User: A proline sits in a short loop between a strand and a helix of my target, a polymerase beta nucleotidyltransferase domain-containing protein from an unclassified Nitratiruptor. How does my antibody Fv meet that site?

The target, possibly a single domain, is: MFDKSTIVEKLKSYFSTKQEIKFAYLFGSVASDKAFSLSDIDIAVMCSKKCNVMELMAQLSYLLKFDEVEVVDLSQTHNLRLIKEIIQKGIVLKDSPTREEWELQKYHQALDFINHTKVIYGY

The starting Fv is: VH: EVQLVQSGAEVKKPGESLKISCRGSGYSFTNSRIGWVRQMPGKGLEWMGIIFVGYNDARYSPSFQGQVTISADKSINTAYLQWSSLKASDTAMYYCARLNSDYSALAGSLQYWGQGTLVTVSS VL: DIQMTQSPSSLSASVGDRVTITCRASQSVLMGLNWYQQKPGKTPKLLIYAISNLQSGVPSRFSGSGSGTDFTLTISSLQPEDFATYYCQQALYSGGMSFGQGTKVEIK

Co-folded model of the target and the binder:
């Protein structure tokens, strides 16, 4: 596995050429500097249309010379705890104006979900 | 080396138009978000708004919506702040700043600052 | 919109003192709570980003902490060069950022 800074630079370069991808993140243990030799490389993507997750996994595994690359399609997941983690701790690999609006909406949804049984008044 | 260089001080009369500039170097300007911050004499910092340079997408603080225009010219790596009709209350120091692009938009910090442009509006 | 209120508005302290500045948000801050230093006649400078992360080149005597609506900037041992105004800033979204009103730190 390449070191984190090399992984980030290769991924930023890769995603900069992908017009169909609106935004993307590196998340999980590699993004938080907690990776072990058995850790996955975890990548989240938002596409203009449905993501081709299998093609992305294959291309990214080849780029990174590493087999355990996981790709999450942000348009298909409703795992709000995971989405919150990605927003809080992820490294942005590709940015766009739609990312900001999506993050605001999804982070509020995640907070409401997690605190549903509690009084959540932003206090 | 990342630098933001602002245009020089301005002395204007009420009713005049003004466009001040913020020129970036030492980084990818097209992929940057450039923000504007006002500081009235003896007062604190006020967020005005931001432009997503590559998309020419400007967003404004509610207090400044309709009061100023934020724009950019990516061919010369320059962001602008513009008034169509200045008021005496527009007398202030104006800073541009580049937001950190490695993290969530919700964590946005102003990493690099221009030197400021003093605008004085008096009869 | 989130209003940020800093305490105190100003303070005087001696070199070597521990200084604490607080910042209270009108509602929960998502994750972007940042601190800036502005010396007289100078441009602002980022000190702390995302609550507790020290910006490169900032002395380790500066630290940030907090969660929810209550946040703190601490200077563990005040130095003469720390005479400045300090601002907290909440980053909700690009158009909705807001600053606290500032805390002026004077060295006795």

Expert: Every structure and binding effect here comes from computation rather than measurement. Numbering is sequential along each chain, and residues without a heavy-chain or light-chain label are the target's.

That proline is Pro97. Heavy-chain Phe52 and Tyr55 in CDR-H2 rest against its loop, while heavy-chain Arg33 forms a salt bridge with Asp95. CDR-H3 stretches from Lys12 and the Val92 strand to the helix carrying Glu100, Glu103 and Tyr107. The light chain also meets that helix, along with Gln88.

User: How does light-chain Ser28Gln/Leu92Gly affect the thermodynamic favourability of binding?

Expert: It goes down in the prediction, so the starting Fv remains the working design. Light-chain position 28 in CDR-L1 has no lasting contact either way, and light-chain position 92 in CDR-L3 loses only a faint touch on Leu104. Glycine may loosen the loop, but the contacts explain little and neither swap is isolated.

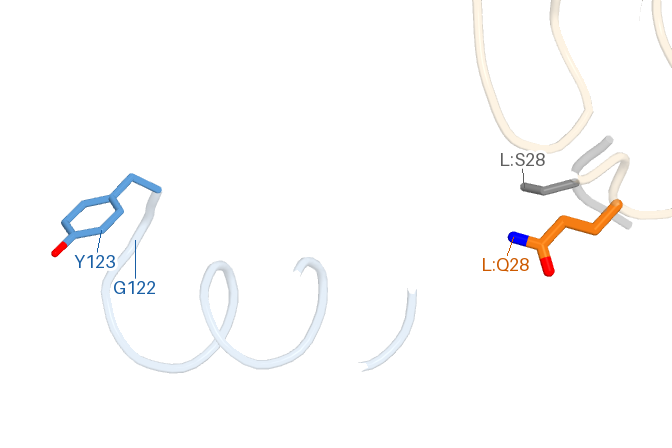
Light-chain Ser28Gln is shown with Gly122 and Tyr123, with the old side chain gray, the new one orange and target residues blue. In every panel, a dashed line is a polar contact in that particular model; the text counts only contacts that most of the models share.

User: What verdict would you give heavy-chain Ser104Pro?

Expert: Neutral; predicted binding is about flat, and the swap is not adopted. This CDR-H3 serine lies against Ile87 and hydrogen-bonds to Glu103. Proline does neither and only grazes Gly90, but heavy-chain Leu106 moves against Ile87, which may compensate.

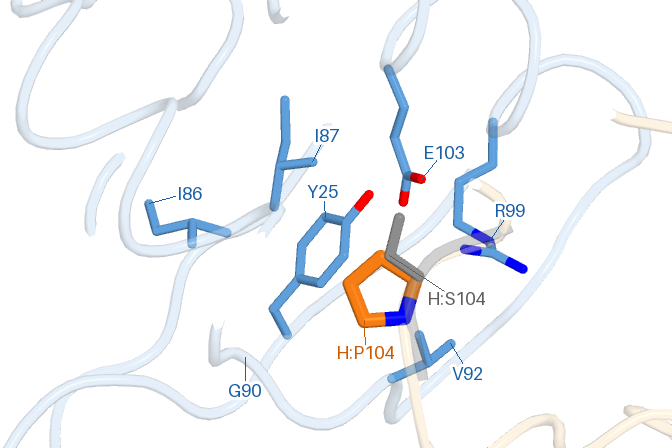
Heavy-chain Ser104Pro is shown with Ile87, Gly90, Glu103 and nearby target residues.

User: Heavy-chain Ser104Asn with light-chain Leu30Phe: keep or toss?

Expert: Either, since modelled binding hardly changes; the working design stays. The asparagine only skims Ile87 through Gly90. In CDR-L1, the phenylalanine retains leucine's contact with Tyr107 and trades His108 for Ile87 and Gln88, while light-chain Ser28 gains a hydrogen bond to Tyr107. However, heavy-chain Ala105 lets go of Glu100 and Glu103, and heavy-chain Leu106 leaves Tyr107. Gains and losses plausibly cancel.

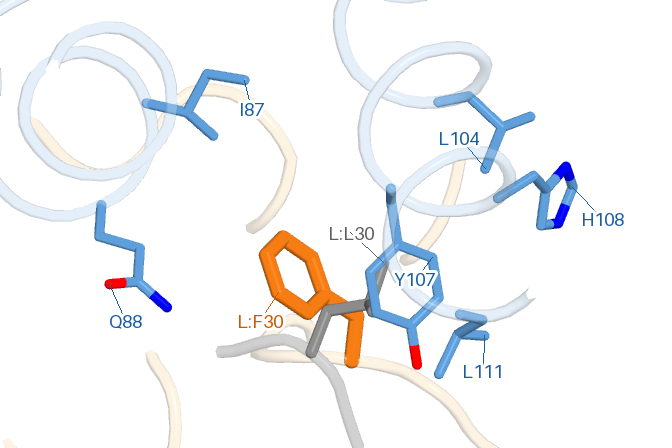
Light-chain Leu30Phe is shown with target residues including Ile87, Gln88, Tyr107 and His108.

User: Does heavy-chain Leu106Phe reduce affinity?

Expert: No, computed affinity seems steady, and leucine stays. Both side chains sit against Glu103, Leu104 and Tyr107, and the larger ring also reaches Ile87. Heavy-chain Ser104 shifts its hydrogen bond from Glu103 to the Ile87 backbone, and light-chain Tyr93 loses Leu104. This patch seems to accept either hydrophobe without rewarding extra bulk.

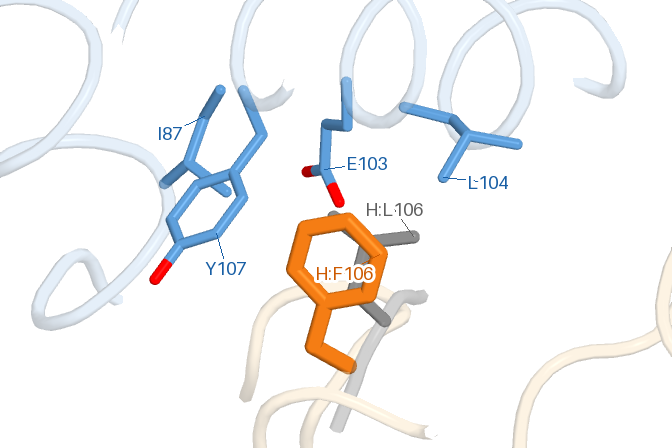
Heavy-chain Leu106Phe is shown with Ile87, Glu103, Leu104 and Tyr107.

User: Is heavy-chain Phe52Leu/Ala105Phe harmful or helpful?

Expert: Helpful, the prediction says, and this becomes the working design. Leucine covers Asp95, Ser96 and Pro97 as the ring did. In CDR-H3, phenylalanine keeps alanine's contact with Glu100 and its backbone hydrogen bond to Glu103, while light-chain Tyr93 slips off Leu104. The larger residue might bury more surface, but no new contact explains the gain, and neither swap can claim it alone.

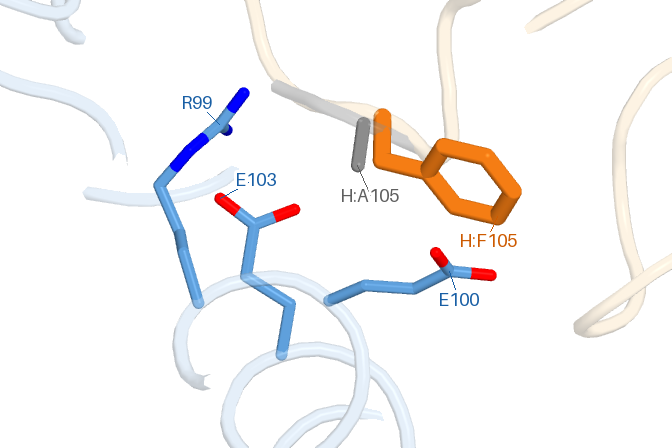
Heavy-chain Ala105Phe is shown with Arg99, Glu100 and Glu103.

User: Which direction does binding move with heavy-chain Tyr103Leu?

Expert: Upward in the model, so the leucine is carried forward. Tyrosine at this CDR-H3 position only brushes Gly90, Val92 and Arg99, and leucine brushes just the last two. A smaller side chain may let the loop settle more comfortably, though the contacts don't show why.

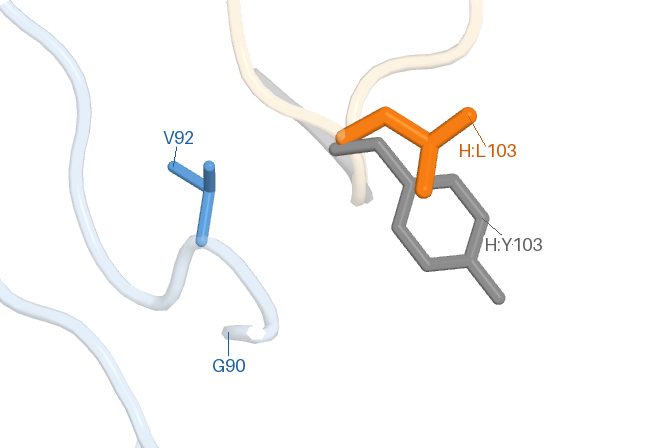
Heavy-chain Tyr103Leu is shown with Gly90 and Val92.

User: What happens to the favourability of binding with heavy-chain Asp102Asn/Phe105Leu/Ala107Arg?

Expert: It is predicted to go up, and all three CDR-H3 swaps join the working design. Asparagine replaces the salt bridge to Lys12 with a hydrogen bond, still lying against Ile91 and pairing backbones with Val92. Leucine keeps the Glu100 and Glu103 contacts and adds Arg99.

Where alanine had no stable contact, arginine lies along Gln88 and Lys89 and hydrogen-bonds to the backbones of Ile87, Gln88 and Gly90. Carbonyls at a helix's end often lack partners, so a long donor suits them.

Elsewhere, heavy-chain Arg59 gains a bond to the Pro97 backbone, heavy-chain Ser104 switches from Glu103 to the Ile87 backbone, and heavy-chain Leu106 leaves Glu103. The credit belongs to the set.

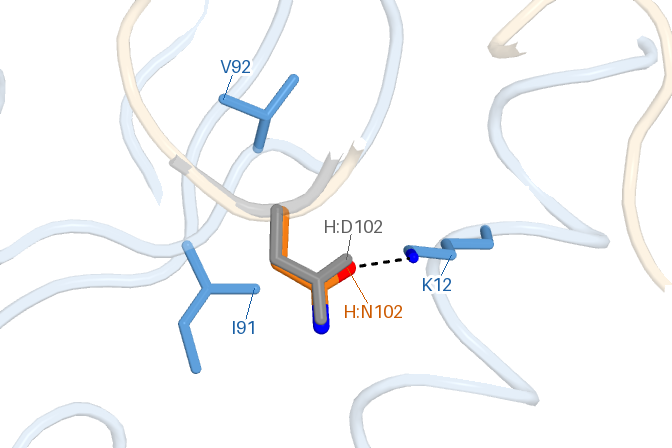
Heavy-chain Asp102Asn is shown with Lys12, Ile91 and Val92.

User: What is your verdict on heavy-chain Tyr55Lys?

Expert: Strongly unfavourable; predicted binding falls a long way, and tyrosine stays. Its ring lies against Ser96 and Pro97, and aromatic faces pair well with proline. A flexible, charged lysine offers no such face, which may be the trouble. The variant's placement on the target is too uncertain to describe its contacts.

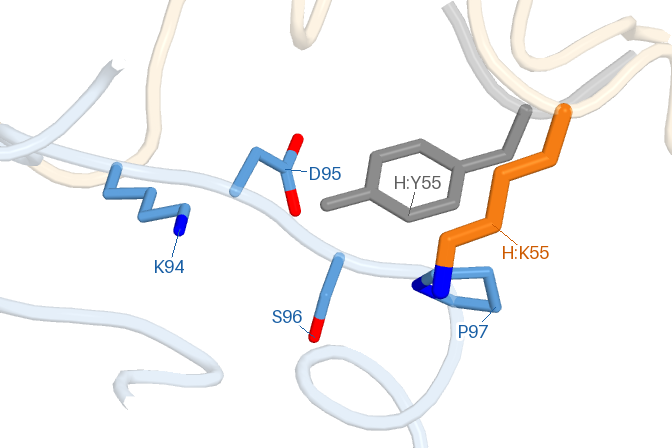
Heavy-chain Tyr55Lys, laid onto the earlier design's pose, is shown with Lys94, Asp95, Ser96 and Pro97.

User: Heavy-chain Leu105Phe with light-chain Met31Phe: keep or toss?

Expert: Toss; modelled binding worsens. The heavy-chain phenylalanine holds Glu100 and Glu103 but gives up Arg99. The CDR-L1 phenylalanine keeps methionine's contact with Gln88 and exchanges Tyr107 for Ile87. Heavy-chain Leu106 gains Glu103 and light-chain Leu92 gains Tyr107, but heavy-chain Arg59 loses its Pro97 bond and light-chain Leu30 leaves His108. Two rigid rings may fit less easily together, although heavy-chain Phe105 belongs to an earlier improvement and cannot be blamed alone.

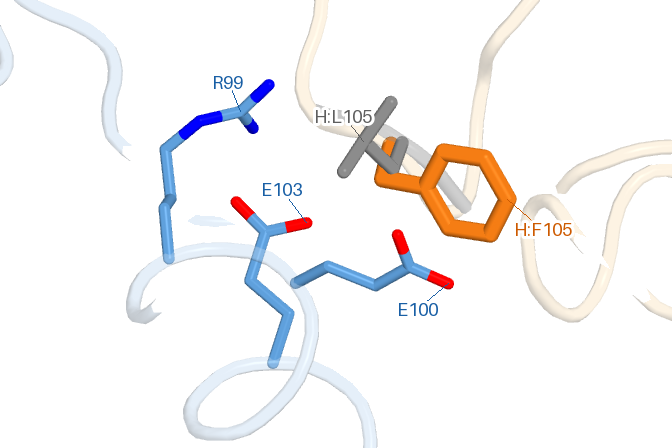
Heavy-chain Leu105Phe is shown with Arg99, Glu100 and Glu103.

User: Does heavy-chain Asp57His lower affinity?

Expert: Yes, computed affinity seems to decrease, so aspartate stays. Both residues touch Pro97 from CDR-H2, but two hydrogen bonds disappear: heavy-chain Arg59 to the Pro97 backbone, and the light-chain Ser94 backbone to Glu100. The aspartate's negative charge may help position that nearby arginine.

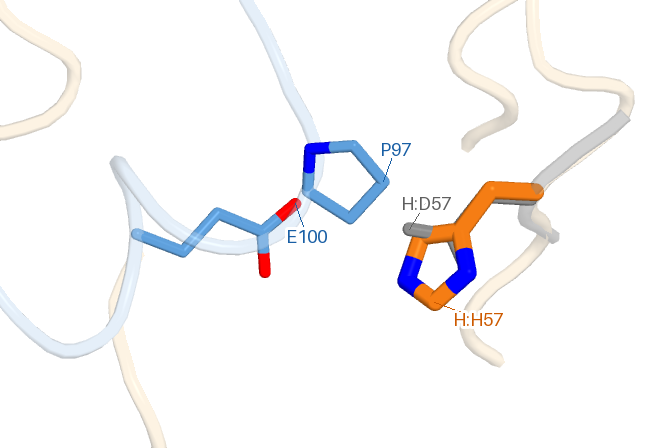
Heavy-chain Asp57His is shown with Pro97 and Glu100.

User: Is light-chain Leu92Ile harmful or helpful?

Expert: Harmful, going by the prediction, and it is dropped. Leucine only grazes Glu100 and Leu104, whereas isoleucine settles against Tyr107. Yet heavy-chain Arg59 loses its Pro97 bond and heavy-chain Leu105 leaves Arg99. Since the glycine variant also does worse, leucine's particular shape may support the surrounding loops.

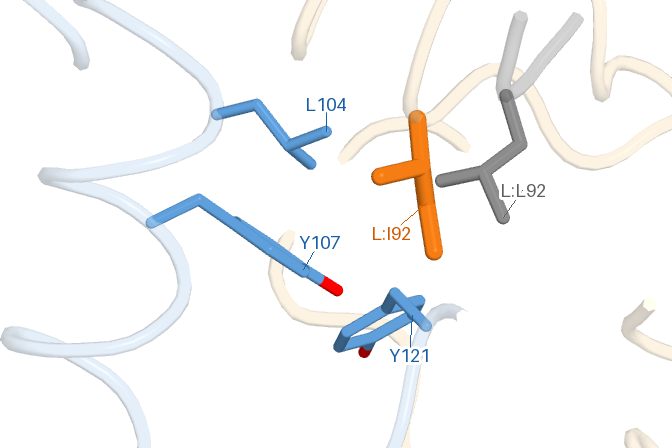
Light-chain Leu92Ile is shown with Leu104, Tyr107 and Tyr121.

User: Which way does binding move with heavy-chain Asp57His and light-chain Gly95Ser together?

Expert: Downward in the model, so neither is kept. Light-chain position 95 in CDR-L3 has no persistent contact before or after. Histidine again touches Pro97, and heavy-chain Arg59 again loses its bond there. The serine offers no rescue, and the histidine is the likelier cause because it also does worse alone.

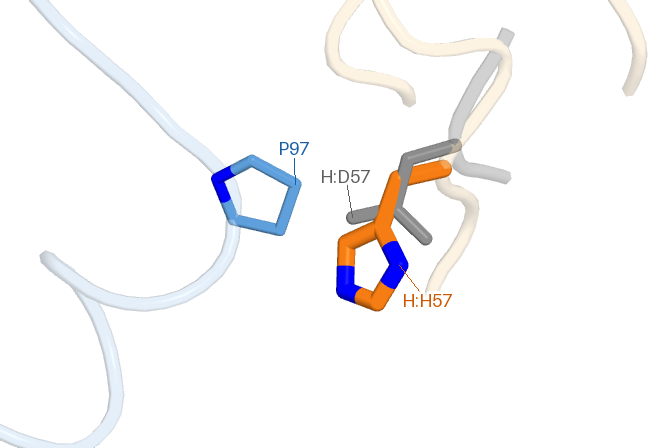
Heavy-chain Asp57His is shown with Pro97.

User: How does heavy-chain Asn102Val affect the favourability of binding?

Expert: The prediction drops sharply, and asparagine stays. Valine preserves the backbone pairing with Val92, but it cannot hydrogen-bond to Lys12 and no longer rests on Ile91. The losses spread: the heavy-chain Arg59 salt bridge to Glu100 goes, as do the bonds from heavy-chain Leu105 to Glu103 and heavy-chain Arg107 to Gly90. Light-chain Leu92 gains Leu104. An oxygen that engages Lys12, which both aspartate and asparagine supply, probably helps anchor CDR-H3.

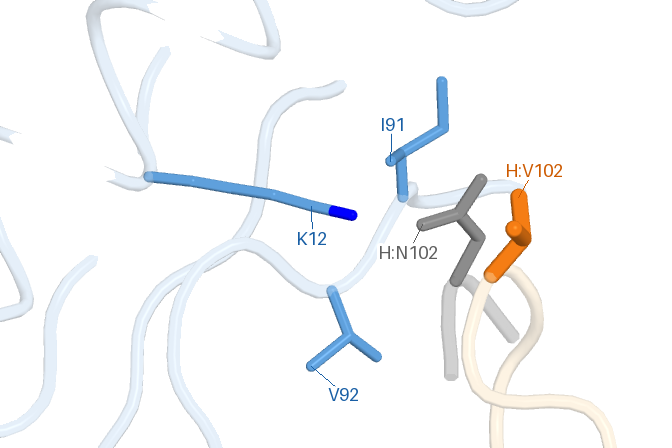
Heavy-chain Asn102Val is shown with Lys12, Ile91 and Val92.

User: What verdict does heavy-chain Arg107Gln get?

Expert: Neutral; expected binding is roughly flat, and the working design keeps arginine. Glutamine retains the hydrogen bonds to the Ile87 and Gln88 backbones, while losing the Gly90 bond and the packing along Gln88 and Lys89. A neutral donor therefore seems sufficient here.

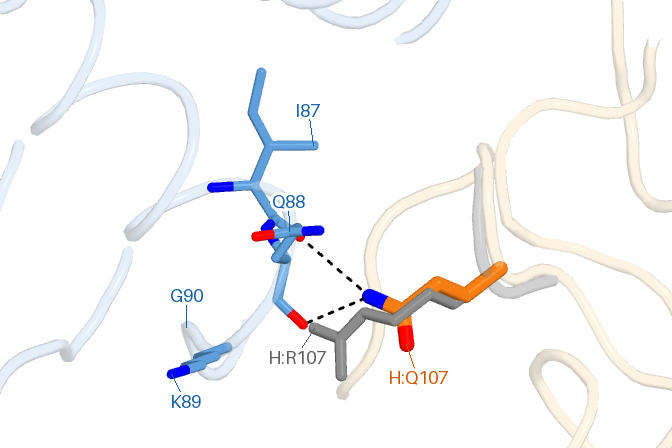
Heavy-chain Arg107Gln is shown with Ile87, Gln88, Lys89 and Gly90.

User: Which design is best overall?

Expert: The one carrying heavy-chain Phe52Leu/Asp102Asn/Tyr103Leu/Ala105Leu/Ala107Arg, with the light chain unchanged. It is predicted to bind far better than the start, with a confidently modelled interface.

Its sequence is: VH: EVQLVQSGAEVKKPGESLKISCRGSGYSFTNSRIGWVRQMPGKGLEWMGIILVGYNDARYSPSFQGQVTISADKSINTAYLQWSSLKASDTAMYYCARLNSNLSLLRGSLQYWGQGTLVTVSS VL: DIQMTQSPSSLSASVGDRVTITCRASQSVLMGLNWYQQKPGKTPKLLIYAISNLQSGVPSRFSGSGSGTDFTLTISSLQPEDFATYYCQQALYSGGMSFGQGTKVEIK

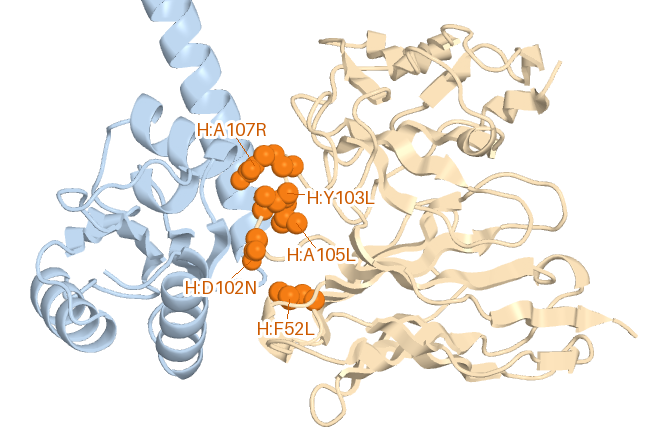
The whole final complex is shown with the target pale blue, the binder pale orange and side chains that differ from the start as orange spheres.

User: What does this target want from a binder?

Expert: Around Pro97, the predictions favour a ring at heavy-chain 55, a hydrophobe at heavy-chain 52 and aspartate at heavy-chain 57. Heavy-chain Arg33 pairs with Asp95, and heavy-chain Arg59 engages Pro97 and Glu100, though neither is swapped directly.

In CDR-H3, they favour a polar partner for Lys12 at heavy-chain 102, leucine at heavy-chain 103, hydrophobes at heavy-chain 105 and 106, and a long hydrogen-bond donor at heavy-chain 107. Heavy-chain 104 seems tolerant. The original light-chain residues serve along the helix, with light-chain Leu30 on His108, Met31 on Tyr107, Tyr93 on Leu104 and Ser94 on Glu100.

The predictions weigh most heavily against lysine at heavy-chain 55 and valine at heavy-chain 102. They also disfavour histidine at heavy-chain 57, the replacements tried for light-chain Leu92, and phenylalanines placed together at heavy-chain 105 and light-chain 31.